User: The target is a bacterial translation elongation factor EFTu/EF1A C-terminal domain-containing protein.

Target sequence: MMKPEAIIHVRFLTTDEGGRKSPISGERYGCPVMVGSDGYDCRFVLSDILFELGKEYDIPIKFLNPNIAFQHLQVGTEISLWEGKTIGIGKVVKLISNEED

Starting minibinder sequence: QKKKITLADYKKFLKAYKALQIDGSDAIAKEIIKTAEDAGIEVTEAIKKDGNMIPLYMRFAKEFPDVPQ

Predicted structure:
């Protein structure tokens, strides 16, 4: 079982807000999580993804570089999702230590 | 001397980057690195070791801030 390292609560921007032109769908997805101008690459710990524009979700994520990300994130940190531009906004709602097997 | 990054370089990078997010294979990671190097971006040994492509992505995005994804 893949173990997430954070849970984020995010709303995906609508197209009119400057977000994506279509929902996020597919087997897997990942993107940078931005805190200000600093980005931390992540992958959604989910399969069979469908995220509608304008909707809110609690999403478990795993960072490609967790040691760096955890130095800059805490519960309540405001974040955005980024694909060369902001496509979602939200906050960190949980951080998960993966010190287990 | 600084090499100019082209829009074609950025589009090639984006295609490989999106594939990496789906399939984290070494072959795709190497393609991303080669694409950045061919565009004239310095890819450090640290980037190659940890596979953190965000500095490369931001470098391209800085040159083309209005390009839709």

Expert: Every structure and effect on binding described here comes from computation, not experiment.

User: Is Q21E in the binder an upgrade?

Expert: No, a predicted downgrade, so the starting design remains the incumbent. Q21, in helix 1, rests against target G30 and hydrogen-bonds to target D41. The glutamate variant cannot be placed reliably, but a negative charge beside that aspartate would plausibly be repelled.

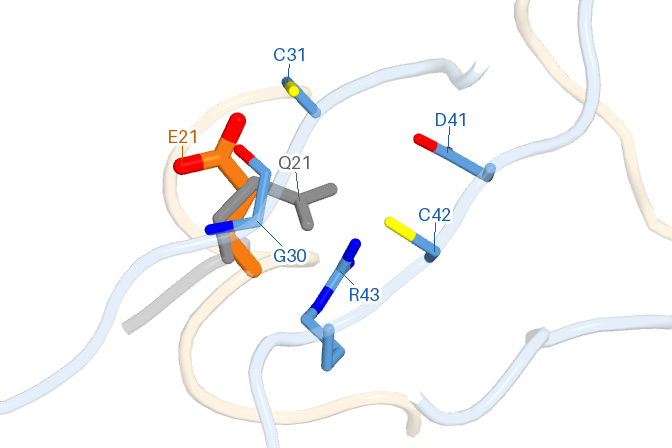
Q21E near target G30, D41 and R43, with the old side chain gray, the new one orange and target residues blue. These views use one predicted model apiece and draw its polar contacts as dashes; the text follows the consensus of the predictions, so the two can differ.

User: Rate L7A with D50R as a modification to the binder's binding.

Expert: Neutral, most likely, and neither is kept. Position 7, in helix 1, has no lasting contact with the target as either residue. In helix 3, D50 only grazes target N65, whereas R50 makes a backbone hydrogen bond to it and leans on target I68. The added contacts bring no net predicted benefit.

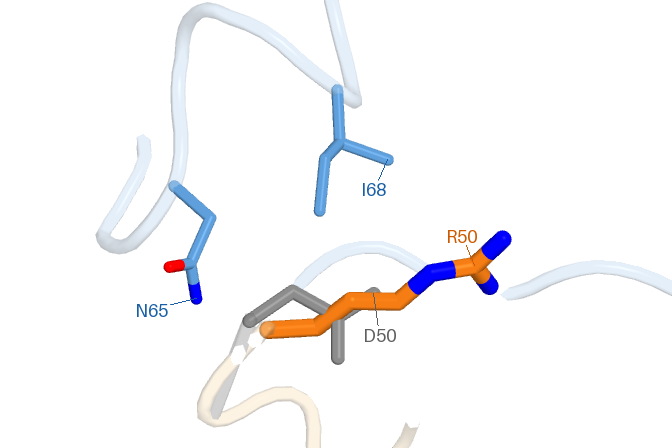
D50R beside target N65 and I68, with the old binder laid onto the new pose.

User: Predict the outcome of Y17E with Y57L on complex formation with the target.

Expert: Complex formation is predicted to be disfavoured, so both tyrosines stay. Y17, in helix 1, lies against target D41 and hydrogen-bonds to it, while Y57, in helix 4, meets target P32, W82 and E83. The variant has no dependable pose. Charge repulsion at 17 or lost aromatic surface at 57 could be responsible, but this step cannot separate them.

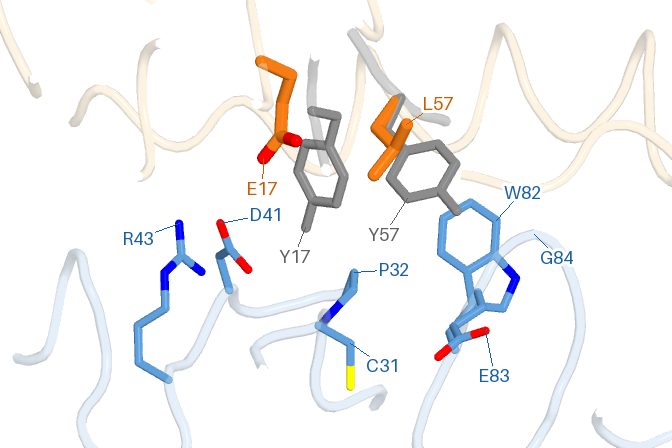
Y17E and Y57L with target P32, D41, W82 and E83.

User: Is D50N an upgrade?

Expert: No, more of a sidegrade in the predictions, and the incumbent stands. Asparagine brushes target N65 as lightly as aspartate does, suggesting that the charge here matters little.

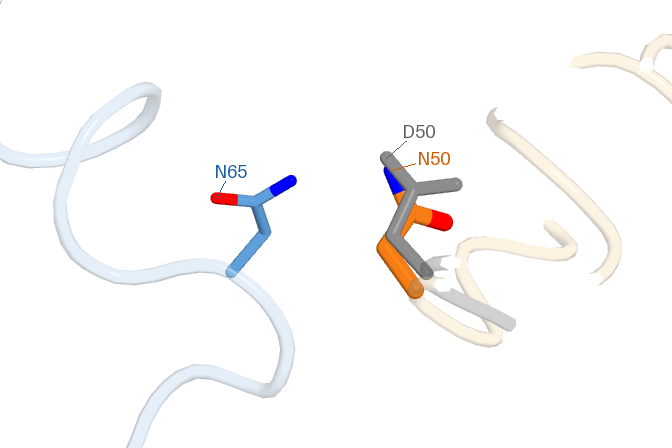
D50N next to target N65.

User: Rate N52T as a modification.

Expert: Most likely neutral for predicted binding, so N52 stays. This binder loop residue hardly reaches target N65, which may explain the indifference. The threonine variant's placement is too uncertain to describe its contacts.

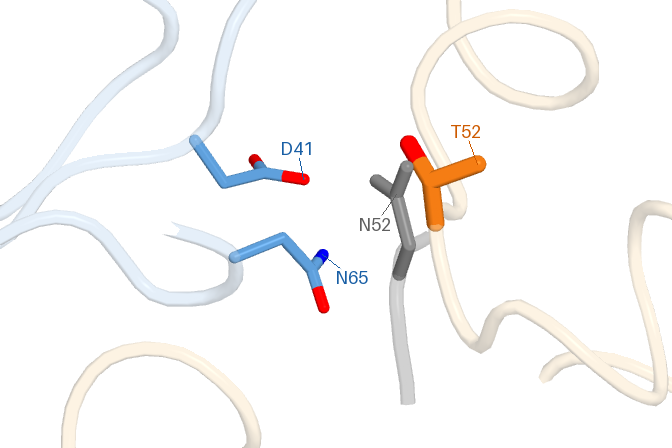
N52T with target D41 and N65.

User: Predict the outcome of Q21F on complex formation.

Expert: Complex formation is predicted to be favoured, and this variant becomes the incumbent. Phenylalanine gives up glutamine's hydrogen bond to target D41 but spreads across target G30, C31, D41, C42, R43 and L64, adding a backbone hydrogen bond to R43. The ring's broader coverage seems to outweigh the losses, which include binder Y57's contact with target P32.

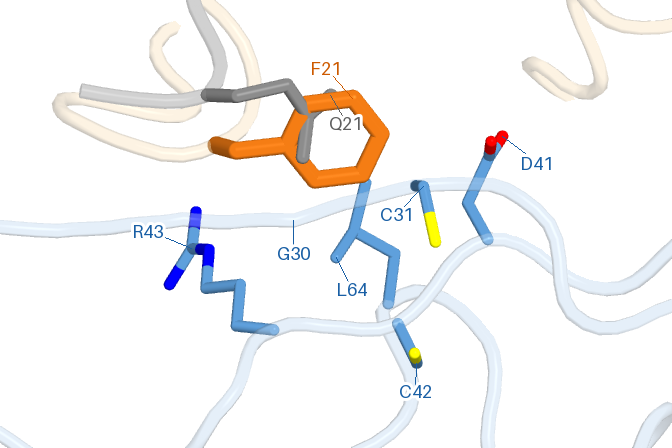
Q21F among target G30, C31, D41, C42, R43 and L64.

User: Is L20F with F21H an upgrade?

Expert: No, a predicted sidegrade, and the pair is set aside. In helix 1, F20 keeps leucine's contact with target L64 but loses the backbone hydrogen bond to target R43. H21 covers less than phenylalanine, yet adds hydrogen bonds to target D41 and the C42 backbone, so polar bonding may offset lost packing. Elsewhere, binder I22, Y57 and M58 gain packing against target R28, P32 and M34 respectively, while Y57 stops packing against target G84.

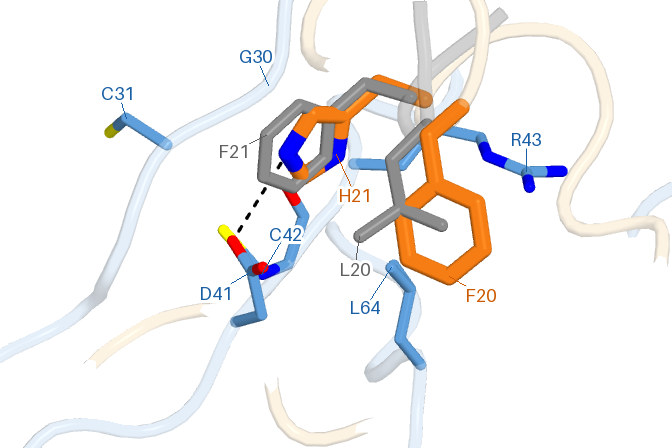
L20F and F21H with target D41, C42, R43 and L64.

User: How does G24P rate as a modification?

Expert: Neutral, by the prediction, and it is not adopted. This binder loop position only skims target R43 as either residue. Proline restricts the backbone without adding a contact, and binder F21 loses its backbone hydrogen bond to R43 at no evident cost.

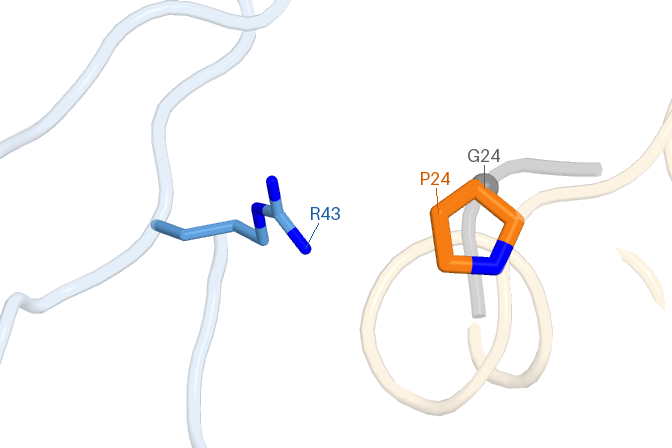
G24P beside target R43.

User: What does F21T do to complex formation?

Expert: It is predicted to disfavour it, so F21 stays. No trustworthy pose emerges for the variant. A short, branched threonine probably cannot span the target surface from G30 to L64 that the ring covers, or reach hydrogen-bond partners as histidine and glutamine do.

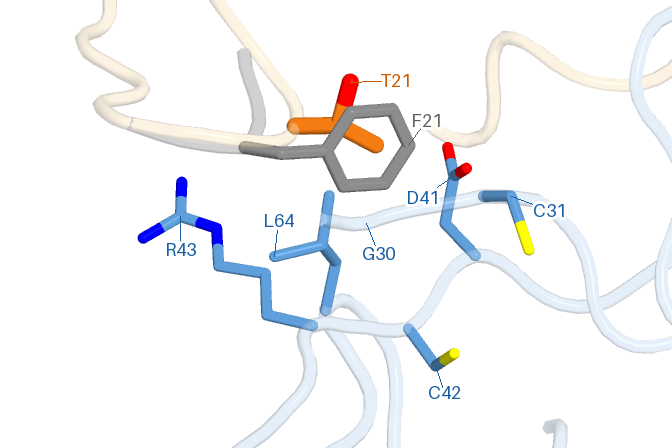
F21T with target G30, D41, R43 and L64.

User: Is I54D an upgrade?

Expert: No, a large predicted downgrade, and it is rejected. I54, in helix 4, nestles against target P32, G39, Y40 and D41. The variant cannot be positioned with confidence, but aspartate would remove hydrophobic packing and bring a negative charge close to target D41, a likely double penalty.

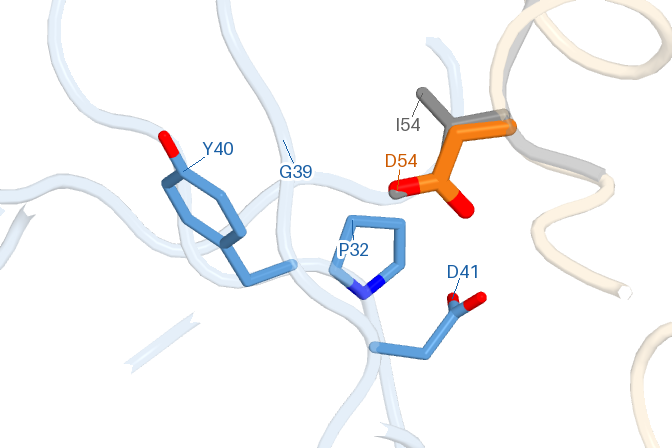
I54D laid onto the earlier design's pose, with target P32, G39, Y40 and D41.

User: Rate I54F as a modification to binding.

Expert: Neutral, most likely, so I54 remains. In the model, phenylalanine keeps target P32 and G39, trades Y40 for M34 and D38, and makes a backbone hydrogen bond to D41. Other contacts shuffle: binder F21 gains target P32 but loses L64 and its backbone bond to R43, and binder D50 settles against target N65 and I68. The site appears to accept a larger hydrophobic residue without rewarding it.

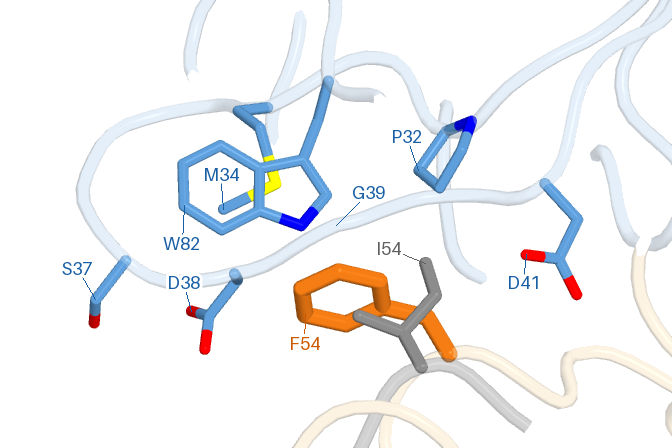
I54F among target P32, M34, D38, G39 and D41.

User: Predict the outcome of L20F alone.

Expert: It is predicted to leave complex formation unaffected, and L20 stays. Either side chain touches target L64. Position 20's backbone hydrogen bond to target R43 disappears while binder Y57 regains target P32, apparently an even exchange.

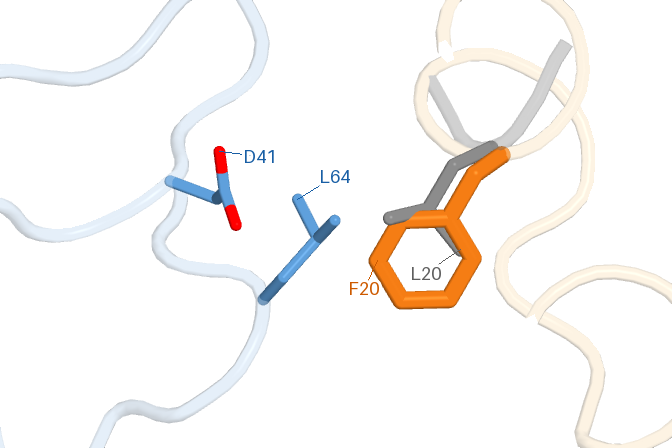
L20F with target D41 and L64.

User: Is I22W with G24E an upgrade?

Expert: Yes, a predicted upgrade, and both substitutions join the incumbent. In helix 1, I22 offers a backbone hydrogen bond to target R28, whereas W22 lies against target R28, Y29 and R43. E24 forms a salt bridge with that same R43, which glycine scarcely reached. A broad aromatic ring and a carboxylate both suit an arginine-rich patch, though this step does not show how the credit divides.

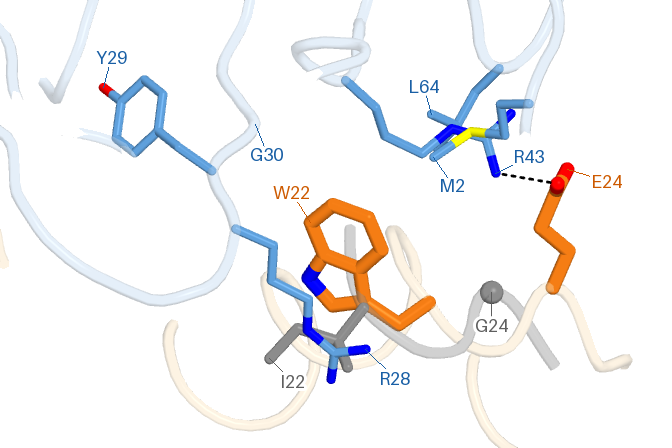
I22W and G24E with target R28, Y29 and R43.

User: Rate F21Y as a modification.

Expert: Beneficial for predicted binding, most likely, and Y21 is carried forward. Tyrosine keeps the ring against target G30, C31, D41 and R43, loses C42 and L64, and adds a hydrogen bond to D41. Combining packing with a donor for that aspartate may explain the gain. Meanwhile, binder E24 picks up target L64, and binder Y57 shifts from target G84 to P32.

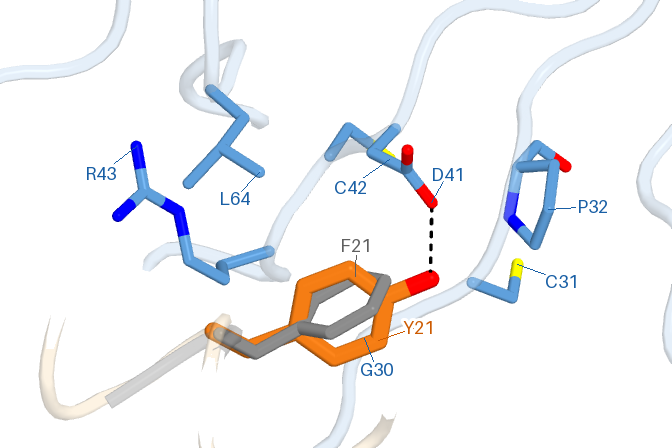
F21Y among target G30, C31, D41 and R43.

User: Predict the outcome of Y21Q on complex formation.

Expert: Complex formation is predicted to be about unchanged, so Y21 stays. Glutamine covers less surface but hydrogen-bonds to target D41 and the G30 backbone. Binder D50 and N52 gain contacts, while binder L20 and E24 lose target L64. The tie is unexpected, since phenylalanine beat glutamine and tyrosine beat phenylalanine. The presence of W22 and E24 may change what position 21 contributes, but the contacts do not settle it.

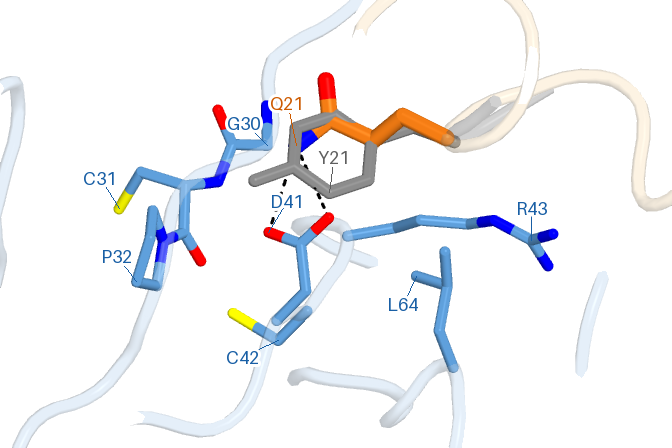
Y21Q with target G30, D41 and R43.

User: Is E24H an upgrade?

Expert: No, more of a sidegrade as computed, and E24 is retained. Histidine gives up the salt bridge with target R43, stays against target L64 and hydrogen-bonds to its backbone. The salt bridge therefore looks replaceable.

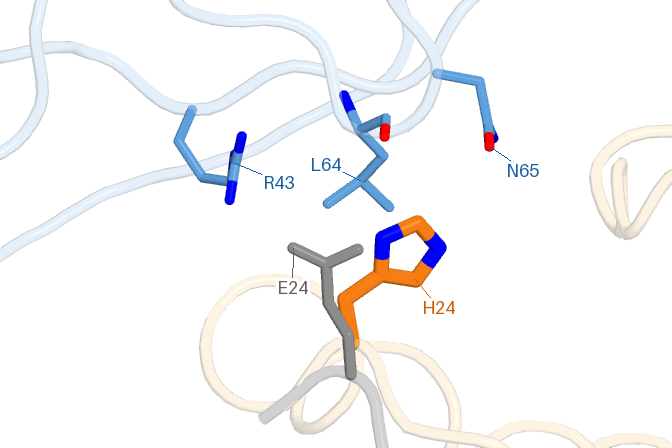
E24H near target R43, L64 and N65.

User: Rate Y21F with Q69V as a modification.

Expert: Neutral is the prediction, and neither is kept. F21 loses the hydrogen bond to target D41 and recovers target C42 and L64. At the binder's tail, V69 still touches target E83 but drops glutamine's bond to its backbone, instead meeting target R20 and pairing backbone to backbone with target K21. Binder Y57 gains hydrogen bonds to the backbones of target E83 and G84. These gains could mask a cost at 21, but valine is not tested alone.

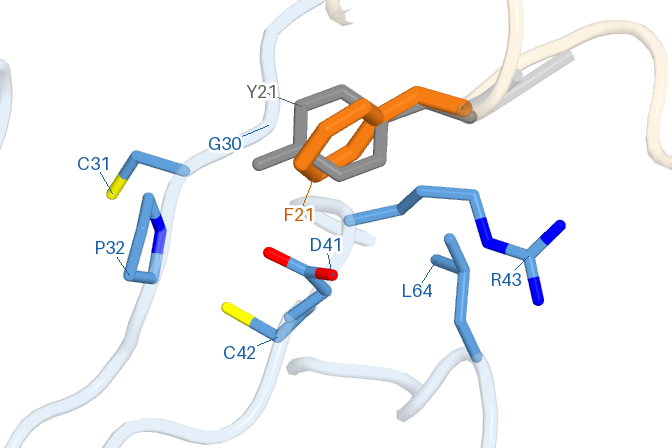
Y21F with target G30, D41, C42 and L64.

User: Predict the outcome of W22D on complex formation.

Expert: Complex formation is predicted to be disfavoured, so W22 stays. Tryptophan covers target M2, R28, Y29 and R43. Aspartate keeps only R28, forming a salt bridge with it, and binder Y21 no longer packs against target R43. Charge pairing apparently cannot replace the ring's broad contact.

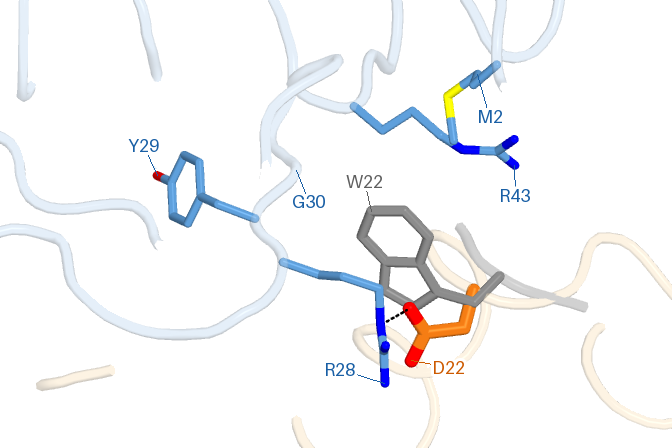
W22D with target M2, R28, Y29 and R43.

User: Which design ranks best overall, and what does this target want from a binder?

Expert: The incumbent, carrying Q21Y, I22W and G24E, ranks far above the start in predicted binding, and its interface is modelled with moderate confidence.

Its sequence is: QKKKITLADYKKFLKAYKALYWDESDAIAKEIIKTAEDAGIEVTEAIKKDGNMIPLYMRFAKEFPDVPQ

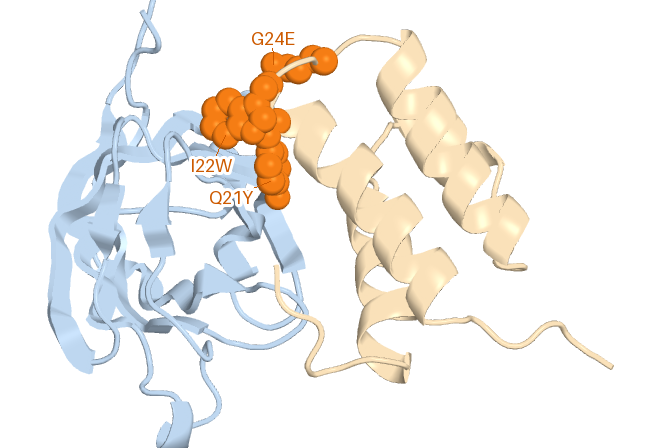
The whole final complex, with the target pale blue, the binder pale orange and side chains that differ from the start as orange spheres.

The predictions favour an interface carried by binder helices 1 and 4. At 21, they prefer tyrosine, which covers the target strands around G30 and hydrogen-bonds to D41, although glutamine ties with it once W22 and E24 are present. At 22, they favour tryptophan against the target's R28, Y29 and R43, while 24 accepts glutamate or histidine. Position 54 calls for a hydrophobic side chain, isoleucine or phenylalanine, against target P32 and G39.

Binder Y17, bonded to target D41, and Y57, against target P32 and W82, seem worth keeping, though they are only replaced together. Binder M58 and A61 also meet W82 but are untested. The substitutions tried at 7, 20, 50, 52 and 69, some only in pairs, make little predicted difference.

The predictions argue against threonine at 21, aspartate in place of the ring at 22, and acidic side chains close to target D41, above all at binder position 54.